# Side-chain edits at the interface of a nanobody and a Cys-tRNA deacylase

The starting design is a nanobody (VHH) modelled against the Cys-tRNA(Pro)/Cys-tRNA(Cys) deacylase of Chloroflexota. All structures and binding effects described here are computed predictions, and none has been measured.

Target sequence: MPPSKPPAVRLLEARKVPHRLIRFDPAIRSAVDVAREAGVEPARVLKTLVLEPEPPQRKPVLLMVPATIEVDLKQLAAVLGLKRLRMARHADAERMTGLEVGGISALALAGKGFPALVDAAALRHATVFVSAGVRGADIELAPADLVAVTGARAVDLRPGTSAE

Starting nanobody: QVQLQESGGGLVQAGGSLRLSCAASGSIFSIYAMGWYRQAPGKQRELVAAIFSNGETNYANSVKGRFTISRDNAANTVYLQMNSLKPEDTAVYYCNVIARTGRFGSKVYWGQGTQVTVSS

Residues are numbered sequentially along each chain, not by an antibody scheme. The nanobody's Tyr32 (CDR1) and Phe52 (CDR2) rest against target Leu123 and Arg124, while its Glu56 forms a salt bridge with that arginine. CDR3 runs past target Leu80, Ala144, Val147 and Gly151 to Arg153, and framework residues touch target Pro18, Ala126, Ala144 and Asp145. Each mutant is built from and compared with the reference, the best design up to that point.

## 1. Y32I

The Y32I mutant is predicted to bind the target less well than the reference. Tyr32 lies against target Ala120 and Leu123 and hydrogen-bonds to Arg124 and the Ala120 backbone. Isoleucine touches only Ala154, and its inability to form side-chain hydrogen bonds may explain the loss.

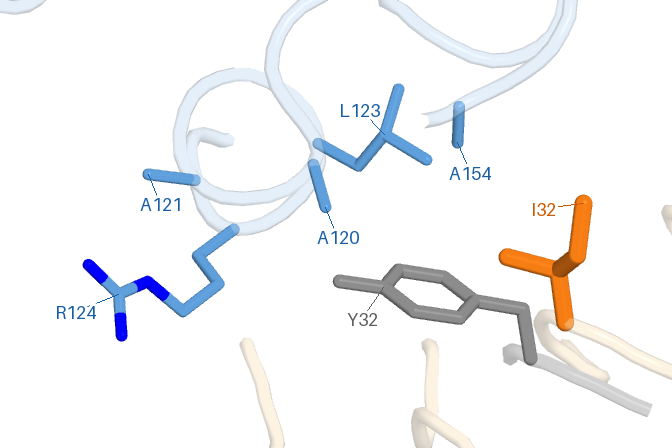
Y32I near target Ala120, Leu123, Arg124 and Ala154, with the old side chain gray, the new one orange and target residues blue. Dashes in these pictures mark polar contacts in a single prediction; the text goes by what most predictions agree on, which may be fewer bonds.

## 2. G105R

Predicted affinity improves with G105R. In CDR3, Gly105 only grazes target Gly151 and Arg153, whereas arginine settles against Gly151. No salt bridge appears, so added contact surface is a plausible cause. This mutant becomes the reference.

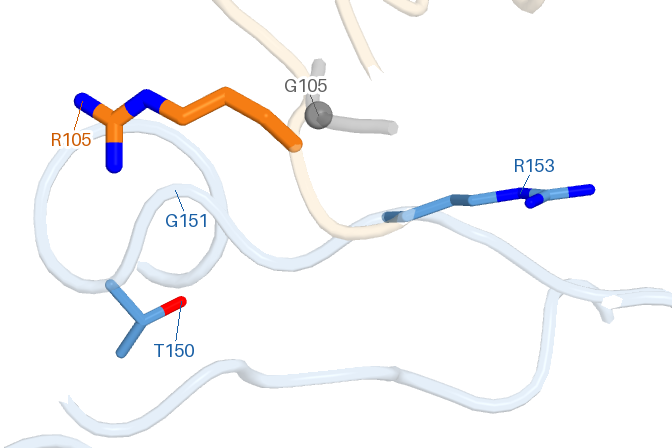
G105R beside target Thr150, Gly151 and Arg153.

## 3. N58D and F104Y

Given N58D and F104Y, the nanobody is expected to bind far worse. In CDR2, Asp58 loses the hydrogen bond that Asn58 makes to the target's Arg124 backbone, perhaps because a carboxylate cannot donate one. In CDR3, Tyr104 keeps phenylalanine's contacts with target Val61, Leu80, Pro115 and Leu117 and adds a hydrogen bond to Gln57. The binder's Tyr32 also shifts toward Ala154. Neither edit can be blamed alone.

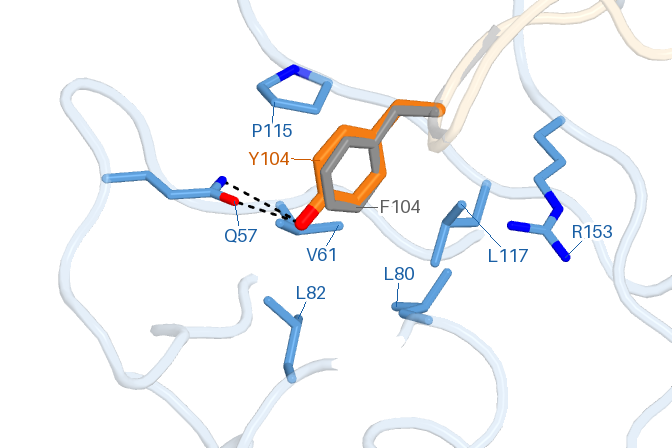
F104Y among target Gln57, Val61, Leu80, Pro115 and Leu117.

## 4. R100Y

In the model, the R100Y mutant is about as good a binder as the reference. Tyrosine keeps this CDR3 position's contact with target Arg153, removes a pairing of like charges and hydrogen-bonds to the Ala154 backbone. The binder's Tyr32, however, loses contacts with Ala120 and Arg124, which may offset the gains. Arg100 stays.

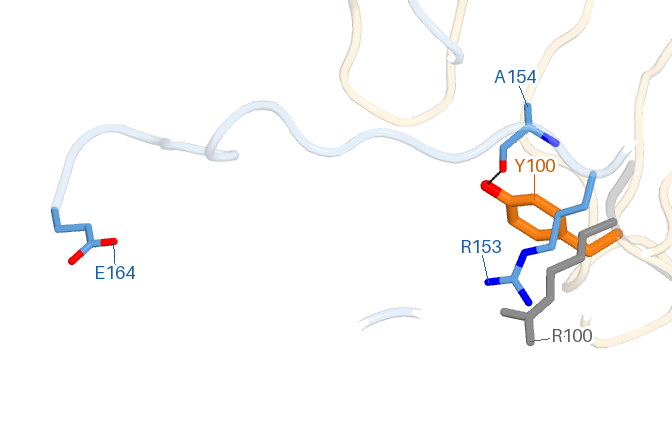
R100Y beside target Arg153, Ala154 and Glu164.

## 5. Y32G and F52R

Computed affinity is essentially unaltered by Y32G with F52R. Glycine gives up tyrosine's contacts, while Arg52 leaves target Leu123 and Arg124 to hydrogen-bond to the Ala120 backbone, close to the like-charged Arg158. The binder's Glu56 switches its salt bridge from Arg124 to Arg158. Gains and losses appear to balance, and neither edit is kept.

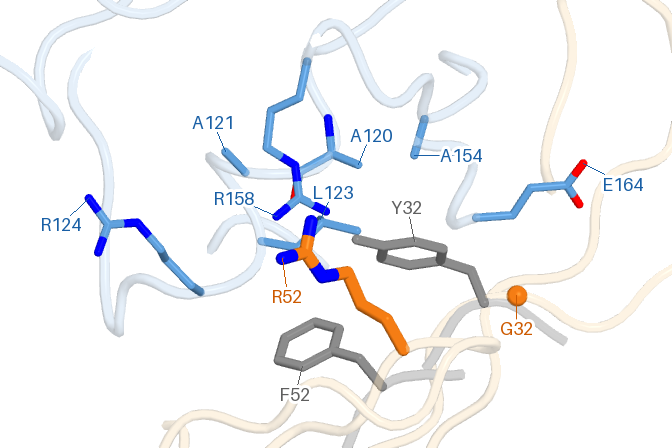
Y32G and F52R with target Ala120, Leu123, Arg124, Arg158 and Glu164.

## 6. Y32E and N54K

With Y32E and N54K, the nanobody is expected to bind much as before. Glu32 abandons target Ala120, Leu123 and Arg124 but hydrogen-bonds to the Ala154 backbone. In CDR2, Lys54 trades asparagine's hydrogen bond to Arg124 for a salt bridge with Asp156, whose benefit the nearby positive Arg158 may erode. The reference stands.

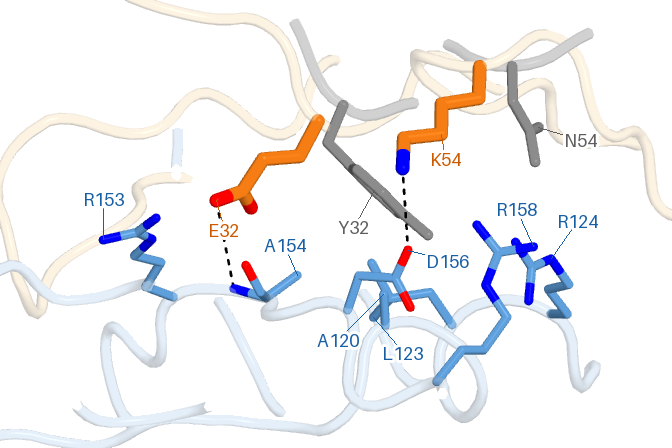
Y32E and N54K with target Arg124, Ala154, Asp156 and Arg158.

## 7. F52Q

The F52Q mutant is predicted to be a far worse binder than the reference. Phe52 covers target Leu123 and Arg124, but with glutamine the nanobody cannot be placed reliably. Lost nonpolar contact may contribute, although polar arginine was tolerated here alongside Y32G, in a rearranged interface.

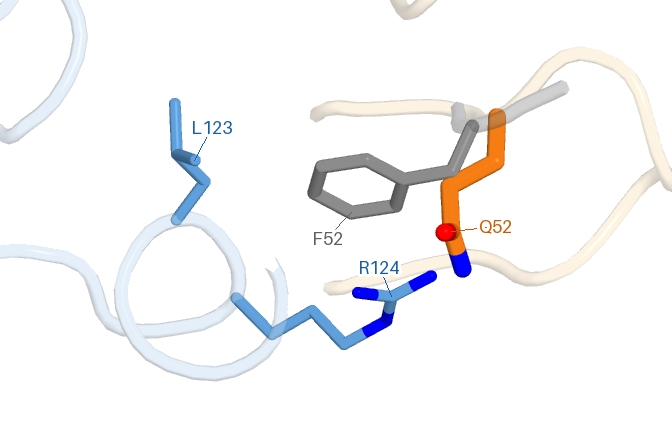
F52Q laid onto the earlier design's pose, beside target Leu123 and Arg124.

## 8. F52V and F104W

Modelled affinity rises with F52V and F104W. Valine retains the contacts with target Leu123 and Arg124, and the binder's Ala33 and Ala50 now reach those residues as Tyr32 leaves them. Tryptophan occupies phenylalanine's hydrophobic patch and extends to target Gln57. A smaller residue at one site and a larger ring at the other may fit more closely, but their shares cannot be separated. Both edits are carried forward.

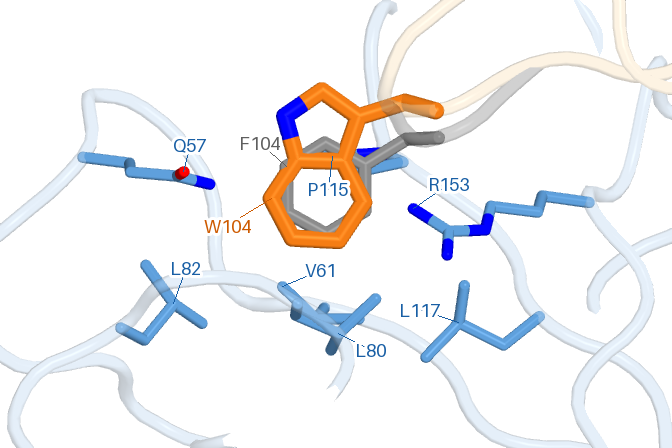
F104W among target Gln57, Val61, Leu80, Pro115 and Leu117.

## 9. Y32D

Given Y32D, the nanobody is expected to bind better. In this reference, Tyr32 lies against target Arg153 and Ala154 and hydrogen-bonds to the Ala154 backbone. Aspartate keeps that bond with much less bulk. Its charge may suit the neighborhood of Arg153, though no salt bridge is seen. This mutant becomes the reference.

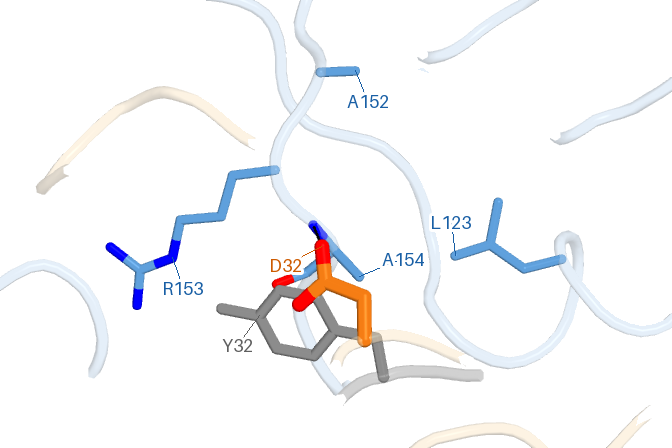
Y32D beside target Leu123, Arg153 and Ala154.

## 10. A50W

The A50W mutant is modelled as a far poorer binder than the reference. Like alanine, tryptophan at this CDR2 position contacts target Arg124, and it adds a hydrogen bond to the Leu123 backbone. The binder's Ala33, however, loses touch with Leu123, suggesting that the large ring disturbs a close fit.

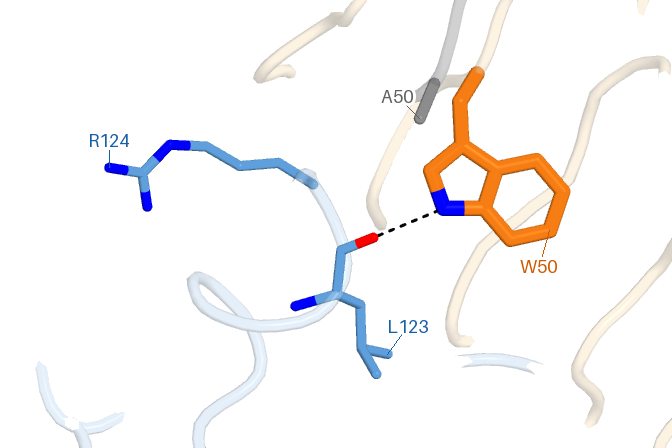
A50W against target Leu123 and Arg124.

## 11. V52I and S106T

Predicted affinity is severely compromised by V52I with S106T. Ile52 still meets target Leu123 and Arg124 but exchanges Ala120 for Ala121. In CDR3, Thr106 touches Val147 and loses serine's backbone-to-backbone hydrogen bond with Gly151, while the binder's Trp104 loses a contact with Leu82. The broken bond is a plausible cause, but neither edit is tested alone.

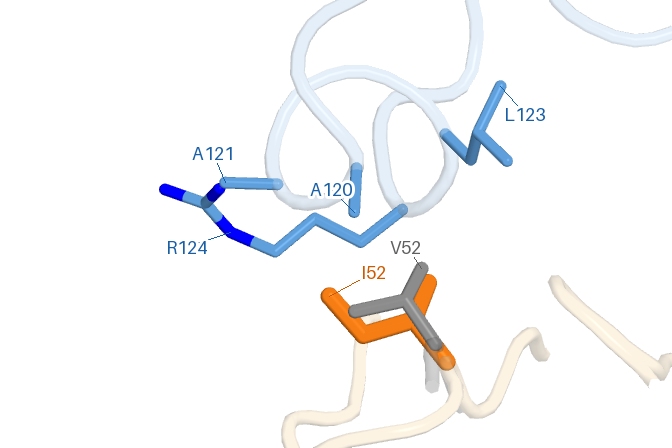
V52I beside target Ala120, Ala121, Leu123 and Arg124.

## 12. D32N

With D32N, the nanobody is predicted to bind worse. Asparagine still touches target Ala154 but loses the hydrogen bond to its backbone, although the binder's Ser106 regains one to Ala152. Because the two side chains are similar in size, aspartate's advantage probably lies in its charge or hydrogen bonding.

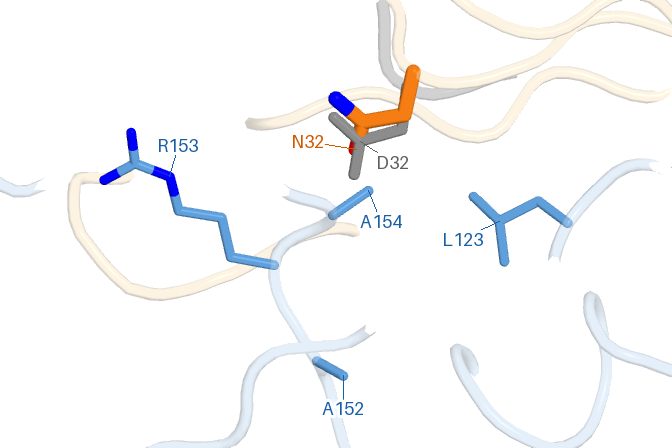
D32N beside target Ala152, Arg153 and Ala154.

## 13. S106N

The S106N mutant is predicted to be a weaker binder than the reference. Asparagine preserves the backbone bond with target Gly151, touches Val147 and hydrogen-bonds to the Ala152 backbone. Elsewhere, the binder's Trp104 loses target Val61 and Leu82, and its Val52 loses Ala120. The local gain seems to cost hydrophobic contact at other sites.

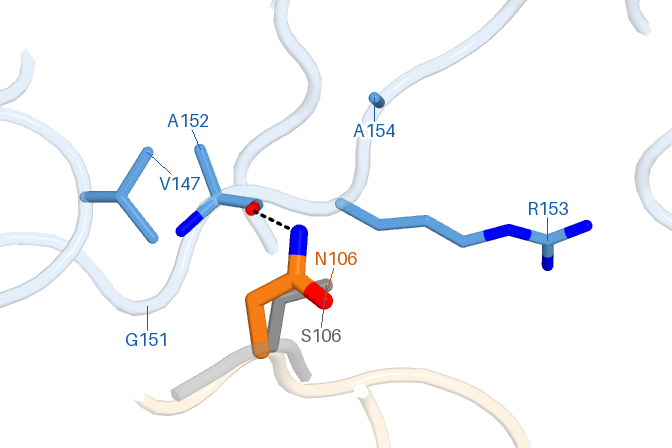
S106N among target Val147, Gly151 and Ala152.

## 14. T57D and S106F

Computed affinity falls sharply with T57D and S106F. In the reference, Thr57 of CDR2 merely brushes target Arg124, and Ser106 pairs with the Gly151 backbone. The mutant has no dependable modelled position, so its contacts cannot be read. Crowding by phenylalanine would fit the other results at position 106, but Asp57 may also contribute.

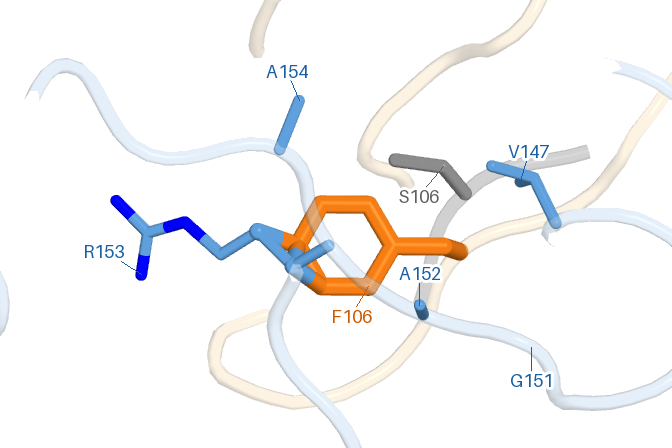
S106F with target Val147, Gly151 and Ala152.

## 15. T57I and I98R

Given T57I and I98R, the nanobody is expected to bind less well. Ile57 remains as peripheral as threonine. In CDR3, Arg98 keeps isoleucine's contacts with target Ala144 and Val147 and adds a hydrogen bond to the Leu123 backbone. Placing a charge on this nonpolar surface may be costly, though the pair does not isolate that effect.

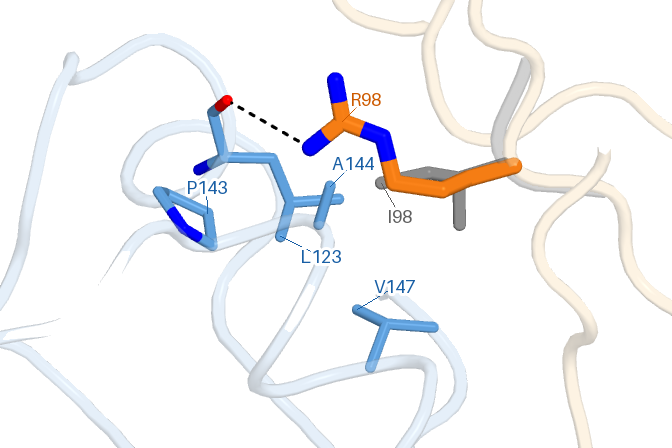
I98R near target Leu123, Ala144 and Val147.

## 16. E56Y and S106N

The mutant carrying E56Y and S106N is predicted to bind far worse than the reference. Tyr56 lies against target Ala121, Arg124 and Arg158 but forfeits glutamate's salt bridge with Arg124. Asn106 makes the same contacts as in mutant 13. Since S106N alone is computed to be less damaging, the lost salt bridge probably deepens the decline.

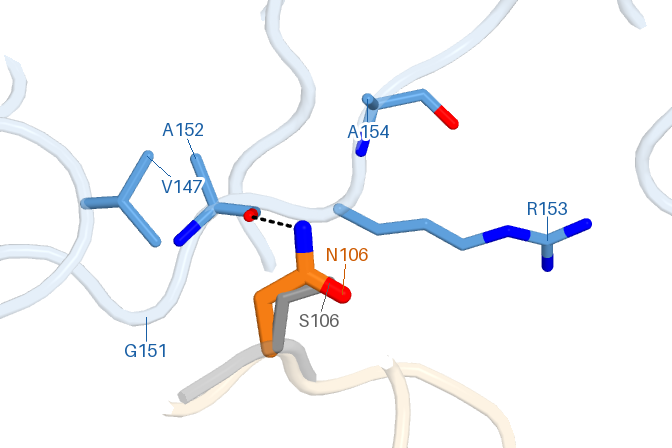
S106N beside target Val147, Gly151 and Ala152.

## The best design and the target's preferences

The best design is mutant 9, which combines Y32D, F52V, F104W and G105R. It is predicted to bind far better than the start, with a confidently modelled interface.

Final nanobody: QVQLQESGGGLVQAGGSLRLSCAASGSIFSIDAMGWYRQAPGKQRELVAAIVSNGETNYANSVKGRFTISRDNAANTVYLQMNSLKPEDTAVYYCNVIARTGRWRSKVYWGQGTQVTVSS

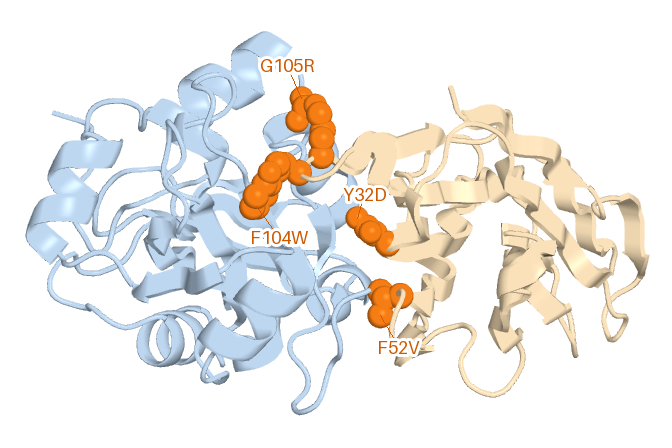
The whole final complex, with the target pale blue, the binder pale orange and side chains that differ from the start as orange spheres.

Around target Leu123 and Arg124, the predictions favor compact nonpolar binder residues, Ala50 and Val52, supported by a salt bridge from Glu56 and a hydrogen bond from Asn58. At target Ala154 they favor the short, acidic Asp32. In CDR3 they favor a large aromatic, Trp104, on the patch formed by target Val61, Leu80, Leu82, Pro115 and Leu117, with Arg105 and a small Ser106 at Gly151, and nonpolar Ile98 against Ala144 and Val147. The evidence for positions 58, 98 and 104, and for valine at 52, comes only from paired edits.

The predictions disfavor tryptophan at binder position 50, glutamine at 52, isoleucine or asparagine at 32, enlargement of Ser106 and removal of the charge at 56. They also caution against judging an edit by its new hydrogen bonds, which here often accompany lost contacts elsewhere.